# Designing a minibinder for a REP-associated tyrosine transposase

Much of this site is greasy side chains on β-strands, mixed with histidines and bordered by charged residues. A binder has to cover the nonpolar surface without leaving polar groups, including those of the backbone, short of partners. The target is a REP-associated tyrosine transposase from Pseudoalteromonas, possibly a single domain of it. Every structure and binding outcome here is a prediction from a computed model, and none is a measurement.

Target sequence: MRYKRMLEAGACYFFTVNLEDRSQHLLVENIELLRRVYSKVAKKHPIKTIAIVIMPDHLHVIWQLPKGDNNYAMRRRLIKSGFSRELPATEFCNKSRIAKGERGIWQPVIGSIKLEMKKT

Starting binder: DDDDDDDEFLEEIEEAVEKPFDASDSPDPDEIIDILEKMLLGILKVIEKTDDEKKIKRGLRLIVKMLKYIAKLSKGYTVFVLND

The binder starts with helices 2 and 3 and a short strand against the target. Its L40, L44 and I63 meet target F14, and its E37 hydrogen-bonds to target H58 and H60. Each trial makes one or more swaps in the running best and is compared with it.

## Trial 1: E53->N

What happens when an acid in binder helix 3 becomes a shorter, neutral amide?

Result: The swap is predicted to improve binding and joins the running best. E53 has no lasting target contact, whereas N53 lies against target M117 and K118 and hydrogen-bonds to the K118 backbone. Binder I56, K57 and L60 also gain contacts. The short amide probably suits this loop because it can pair with the main chain at close range.

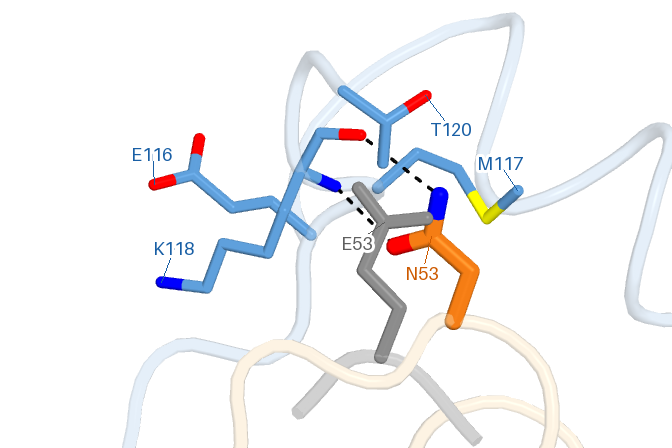
E53->N near target M117 and K118, with the old side chain gray, the new one orange and target residues blue. In every panel, a dashed line is a polar contact in that particular model; the text follows the consensus of the predictions, so the two can differ.

## Trial 2: V79->Y

How does a tyrosine fare in place of a valine on the binder's strand?

Result: It scores level with the running best and is not kept. V79 only grazes target I52 and V53, while Y79 reaches target I31 and R35 on a helix. The ring finds new surface, but with no net predicted benefit.

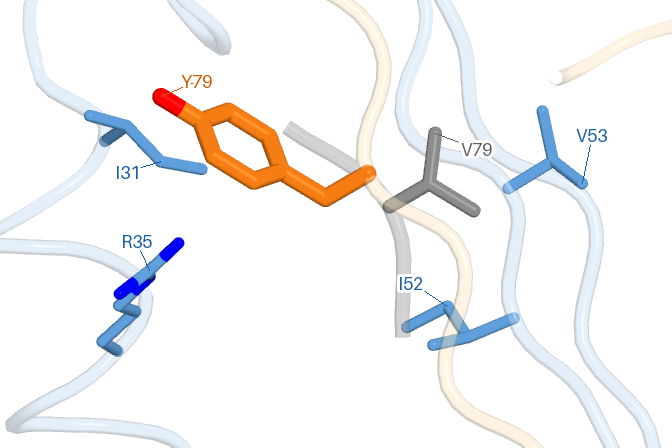
V79->Y with target I31, R35, I52 and V53.

## Trial 3: I47->F + L67->V

What follows from a larger side chain in binder helix 2 and a smaller one in helix 3?

Result: The pair is predicted to impair binding severely and is dropped. F47 loses the contact that I47 makes with target L115. V67 meets target A51, I52 and V53 but gives up L67's reach to target H60 and I62, and binder L60 also leaves I62. Nonpolar cover seems to thin at both places, so neither swap can be blamed alone.

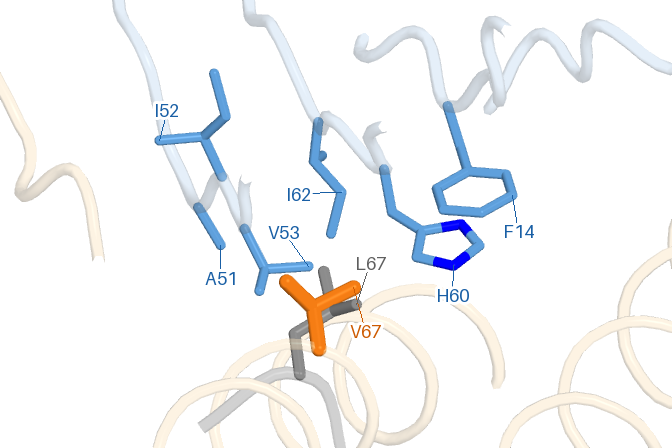
L67->V with target A51, I52, V53, H60 and I62.

## Trial 4: E48->Y + N53->Q

How does the binder respond to a ring in helix 2 and a longer amide in helix 3?

Result: This design scores far below the running best and is discarded. Y48 lacks E48's contact with target I113. Q53 loses N53's contacts with target M117 and K118, including the backbone hydrogen bond, and binder I56 and K57 lose contacts too. An extra methylene may misplace the amide, although the tyrosine could share the cost.

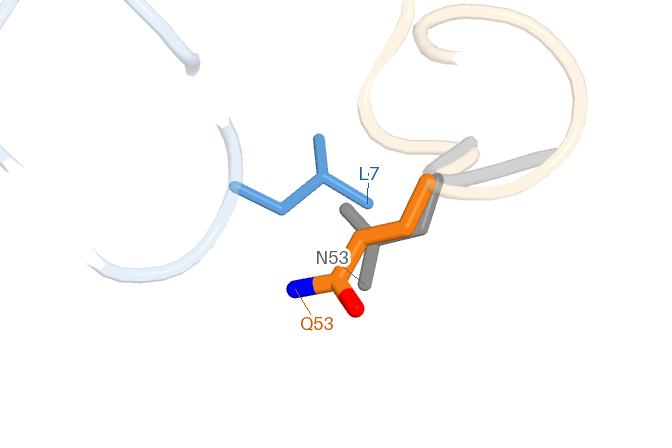
N53->Q with target L7, the old binder laid onto the new pose.

## Trial 5: L67->F + V79->Y

What do two aromatic rings do, one in binder helix 3 and one on the strand?

Result: Together they are predicted to stabilize the complex, and both are carried forward. The pose shifts. F67 keeps L67's contacts with target V53 and H60, trading target I62 for A51 and I52. Y79 now rests on target T49 and forms a backbone hydrogen bond with target I52, which V79 only brushes.

Since V79->Y alone is neutral, F67 makes the difference, though it may need Y79 beside it. Its flat ring plausibly covers the target strand in a way that helps the binder's strand pair up.

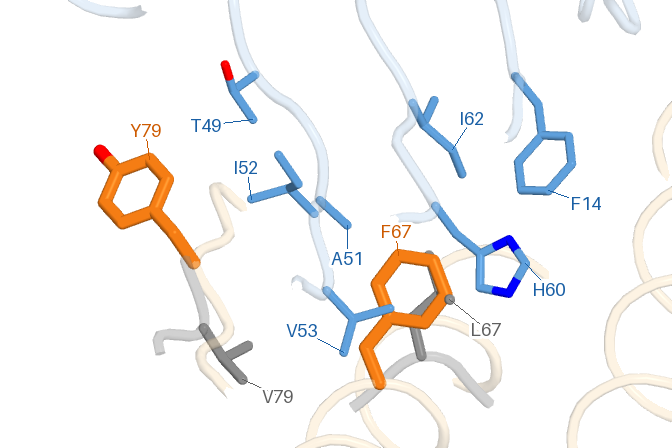
L67->F + V79->Y with target T49, A51, I52, V53 and H60.

## Trial 6: L41->M

Does a more flexible nonpolar side chain in binder helix 2 matter?

Result: Predicted binding is essentially unchanged, and L41 stays. The leucine has no persistent target contact, and M41 only skims target F14 and I113, probably burying too little surface to count.

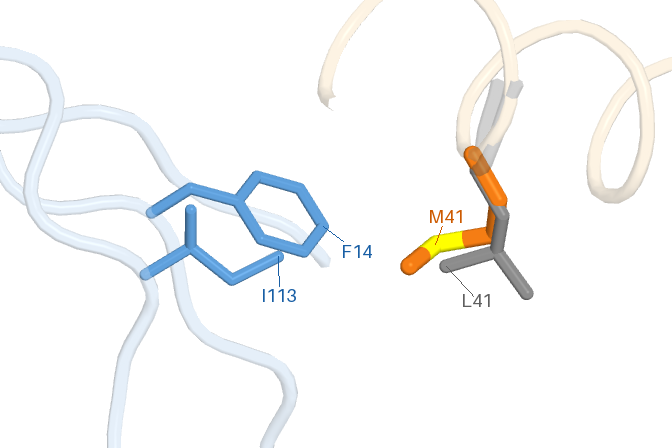
L41->M with target F14 and I113.

## Trial 7: Y77->H

What is the effect of a smaller, more polar ring on the binder's strand?

Result: The swap is computed to be unfavorable, so Y77 remains. H77 retains the contacts with target V28 and I31 and the backbone hydrogen bond with target I54. Further along, however, binder Y79 leaves target T49, and binder V81 loses its backbone bond with target I50. Histidine may be a poorer cover for the two aliphatic side chains, loosening the strand.

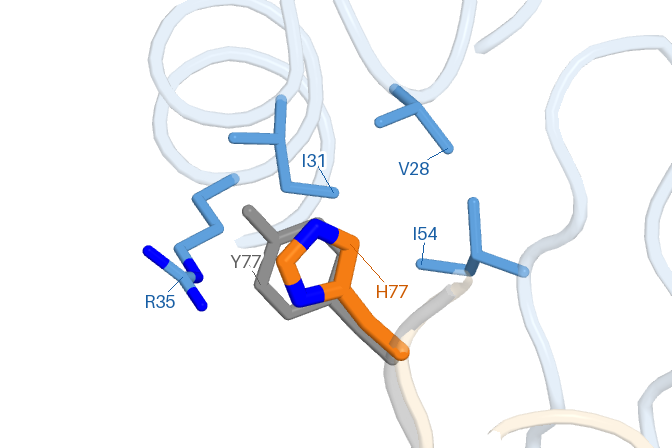
Y77->H with target V28, I31, R35 and I54.

## Trial 8: V81->I

What does one more methylene do in the loop after the binder's strand?

Result: The design scores below the running best and is set aside. I81 touches target T49 but lacks V81's backbone hydrogen bond with target I50. Binder T78 also loses its bond to the target I52 backbone, and binder K57 comes near the like charge of target K4. Disturbed strand pairing in this design is a likely cause.

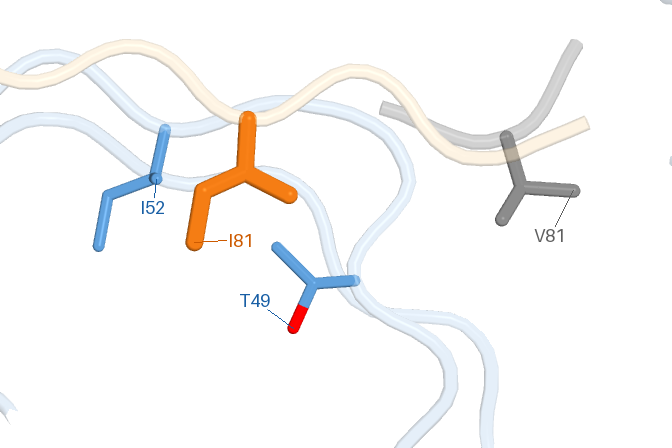
V81->I with target T49 and I52, the old binder laid onto the new pose.

## Trial 9: K75->N

How does a neutral amide compare with lysine in the loop before the binder's strand?

Result: Binding is predicted to be impaired, and K75 is retained. The lysine only brushes target V28, and N75 makes no regular contact. That small difference hardly explains the outcome. The effect may be indirect, since binder T78 again loses its hydrogen bond to the target I52 backbone.

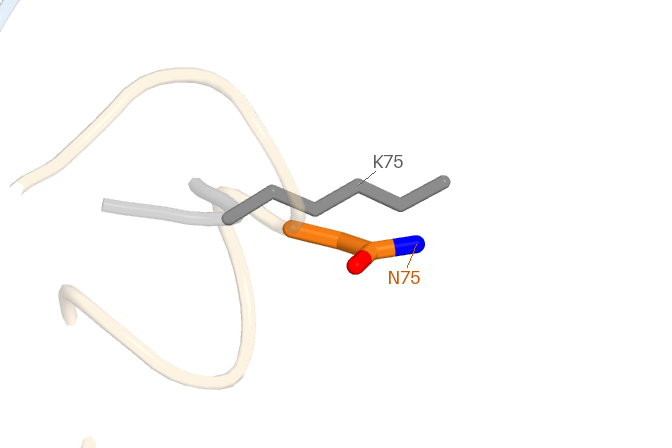
K75->N, the old binder laid onto the new pose, with no target residue close enough to draw.

## Trial 10: F80->S

What happens when a large ring on the binder's strand gives way to a small hydroxyl?

Result: The swap is computed to be favorable and enters the running best. S80 keeps F80's contact with target A51 and adds a hydrogen bond to the target I50 backbone. Binder V81 moves its backbone bond from target I50 to T49, and binder L60 gains contact with target I50. Serine probably suits this strand edge because it satisfies a main-chain polar group, as a phenyl ring cannot.

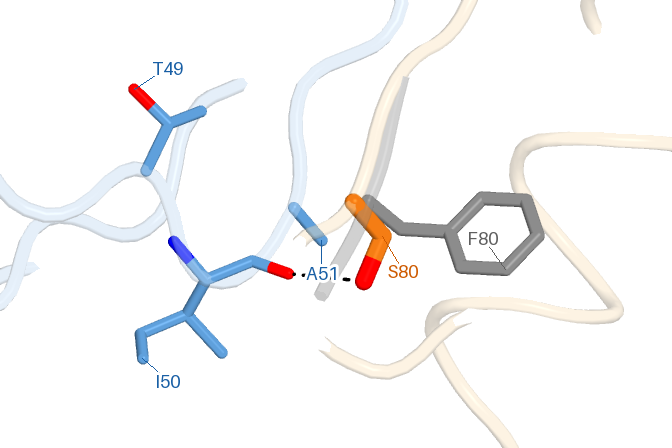
F80->S with target T49, I50 and A51.

## Trial 11: I70->L

Does the position of a side-chain branch matter in binder helix 3?

Result: The computed outcome is a tie, so I70 stays. Both isomers lie against target V53 and M55, suggesting that this spot tolerates different nonpolar shapes. Binder V81 switches its backbone bond back to target I50, with no net effect.

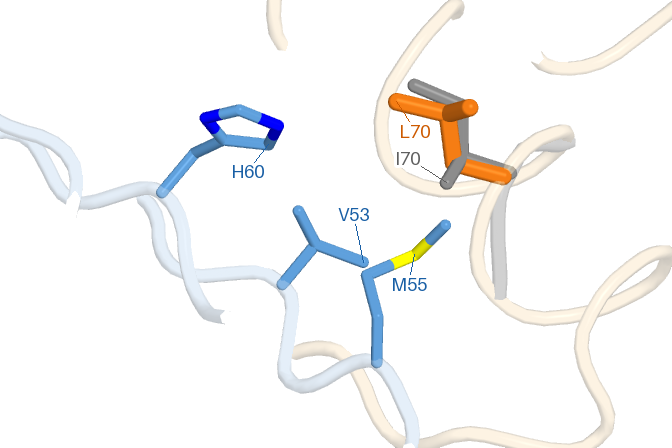
I70->L with target V53, M55 and H60.

## Trial 12: L40->Y + S74->Q

What comes of larger hydrogen-bonding side chains in binder helices 2 and 3?

Result: The pair is predicted to destabilize the complex greatly and is rejected. Y40 keeps L40's contacts with target F14 and H60 and adds a hydrogen bond to H60. Q74 touches target M55, as S74 does. These contacts do not explain the loss. Crowding or the burial of polar groups is possible, and either swap could be responsible.

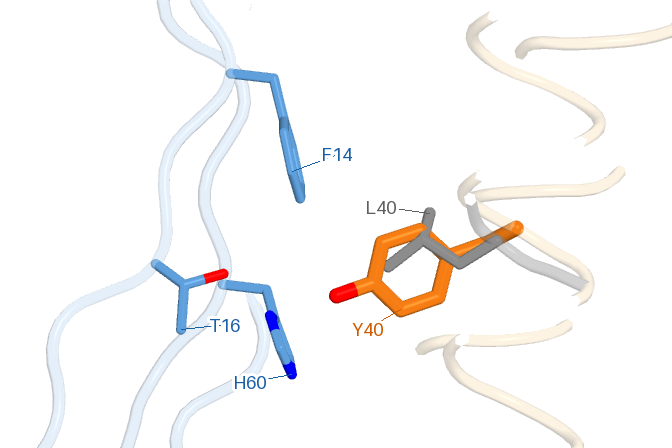
L40->Y with target F14, T16 and H60.

## Trial 13: A71->L + Y77->P

How do a leucine in binder helix 3 and a proline on the strand fare?

Result: They are computed to be strongly unfavorable, and neither is kept. The pose shifts, and L71 lacks even A71's light touch on target V53. P77 loses Y77's contacts with target V28 and I31 and its backbone bond with target I54, while binder T78 and Y79 also lose contacts. Proline has no backbone NH and fits strands poorly, making it the likelier culprit, but the swaps are not tested separately.

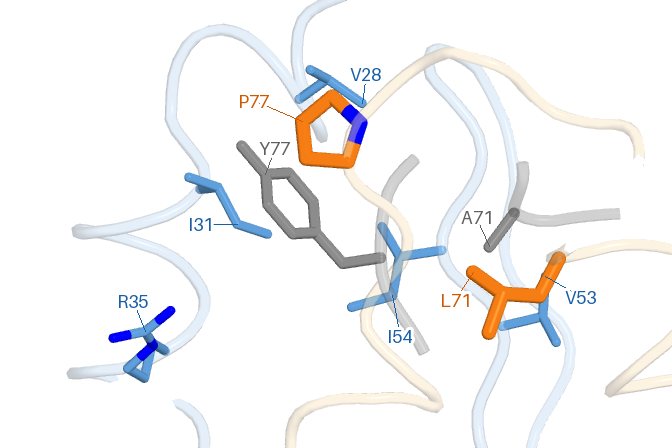
A71->L + Y77->P with target V28, I31, V53 and I54.

## Trial 14: V81->I

What does this loop swap do now that the binder has serine at position 80?

Result: This time it scores about even with the running best, and V81 stays. Both side chains touch target K48, T49 and I50. I81 keeps the backbone bond with T49 and adds one with I50. The contrast with trial 8 suggests that S80 helps hold the strand in place, so the cost of a swap can depend on its neighbors.

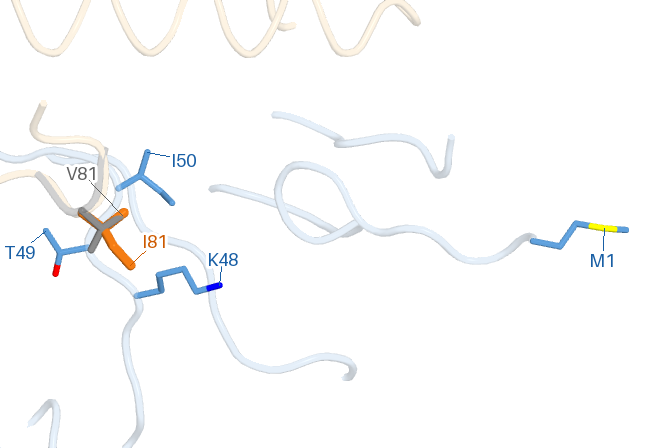
V81->I with target K48, T49 and I50.

## Trial 15: K57->A

What if a lysine in binder helix 3 is trimmed to a methyl group?

Result: No real change in binding is predicted, and the swap is not adopted. K57 only grazes target Y3, while A57 sits against it. The long, charged side chain seems to contribute little here.

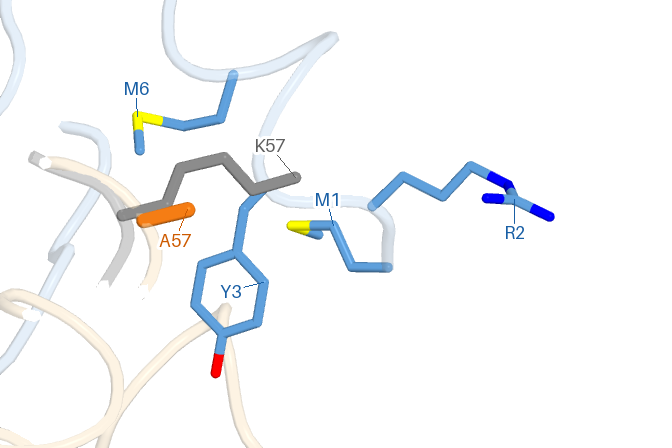
K57->A with target R2, Y3 and M6.

## Trial 16: F67->I + L82->Y

What follows when binder helix 3 gives up a ring and the final loop gains one?

Result: The pair scores below the running best and is left behind. I67 keeps F67's contacts with target A51, I52 and V53, and exchanges target H60 for F14 and I62. Y82 meets target R2 in place of L82's partner, target I50. Binder L60 also leaves I50, and binder S80 leaves A51. Either losing the ring over H60 or uncovering I50 could account for the decline.

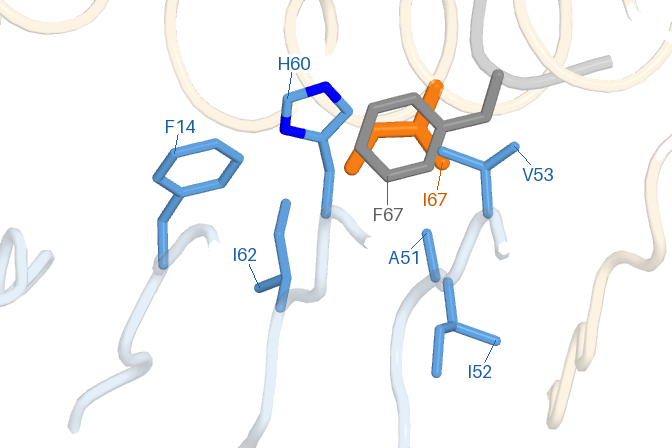
F67->I with target F14, A51, I52, V53, H60 and I62.

## Trial 17: L60->I + I70->M

What is the effect of reshaping two nonpolar side chains in binder helix 3?

Result: The pair is computed to be neutral and is not carried forward. I60 only skims target L7 and I50, whereas L60 sits firmly against I50. M70 keeps I70's contact with target M55 but loses V53. Gains by binder I33, N53 and K57 may offset these losses.

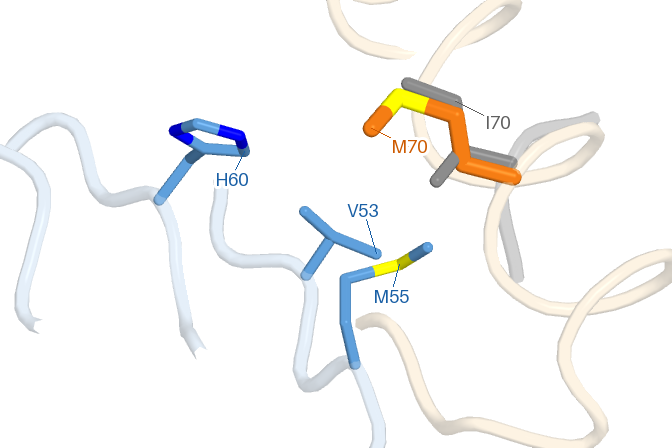
I70->M with target V53, M55 and H60.

## Trial 18: E48->K

Does reversing a charge in binder helix 2 matter?

Result: The design scores on a par with the running best, which keeps E48. The glutamate lightly touches target I113, K114 and L115, while K48 settles against L115. Despite the nearby target lysine, charge appears to matter little at this position.

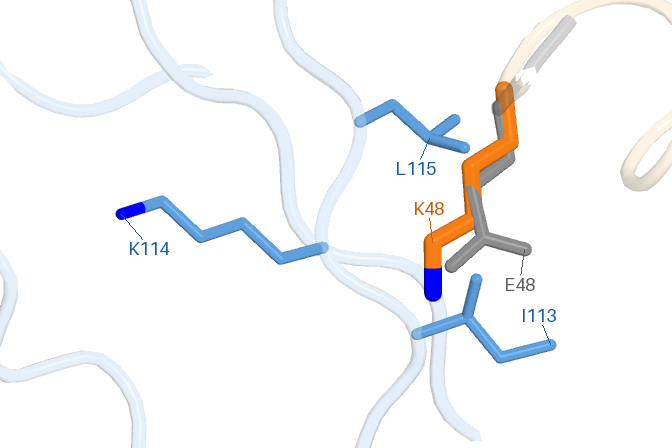
E48->K with target I113, K114 and L115.

## Trial 19: E48->V

What about a small nonpolar side chain at the same binder position?

Result: Predicted binding holds steady, and E48 remains. V48 brushes target I113, K114 and L115 much as the glutamate does. Acid, base and small hydrophobe all fare alike, which suggests a peripheral position, though it does not clear the bulky tyrosine of trial 4.

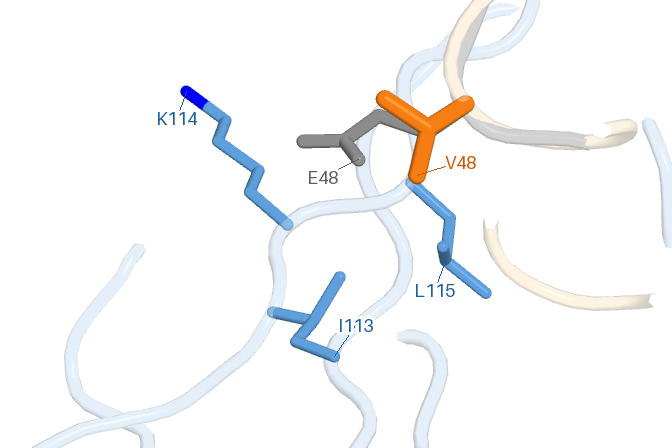
E48->V with target I113, K114 and L115.

## The final design

The overall best is the design from trial 10, carrying E53->N + L67->F + V79->Y + F80->S. It scores far above the starting binder, and its interface is predicted with confidence.

Final binder: DDDDDDDEFLEEIEEAVEKPFDASDSPDPDEIIDILEKMLLGILKVIEKTDDNKKIKRGLRLIVKMFKYIAKLSKGYTYSVLND

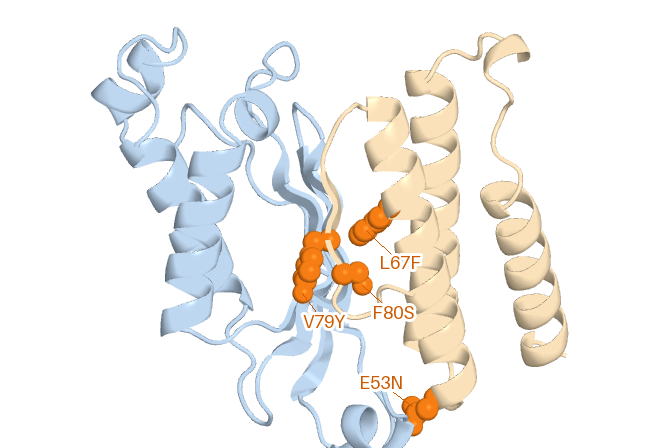
The whole final complex, target pale blue and binder pale orange, with side chains that differ from the start as orange spheres.

## What this target wants from a binder

The predictions favor a binder strand, continuing into the loop at position 81, that hydrogen-bonds along the target backbone from T49 to I54. Tyrosine at binder 77 covers target V28 and I31, and T78 and the small, polar S80 bond to the target's main chain. Binder Y79, V81 and L82 cover the stretch from target K48 to I50.

Beside that strand, the models favor phenylalanine at binder 67, in company with Y79, over target A51, I52, V53 and H60. Aliphatic side chains at binder 40, 44, 47, 60, 63 and 70 cover target F14, I50, V53, M55, I62, I113 and L115. A short amide at binder 53 suits the target K118 backbone. Binder E37 bonds to target H58 and H60, and binder D51 forms a salt bridge with target K118, though no trial tests either. Binder 41, 48, 57 and 70 tolerate some variation without predicted gain.

The predictions argue against changes that disturb the strand pairing, including histidine at binder 77, asparagine at 75 and, while F80 is present, isoleucine at 81. Proline at 77, glutamine at 53 or 74, leucine at 71, smaller side chains at 67, and rings at 40, 47, 48 or 82 also call for caution, though each appears only within an unfavorable pair.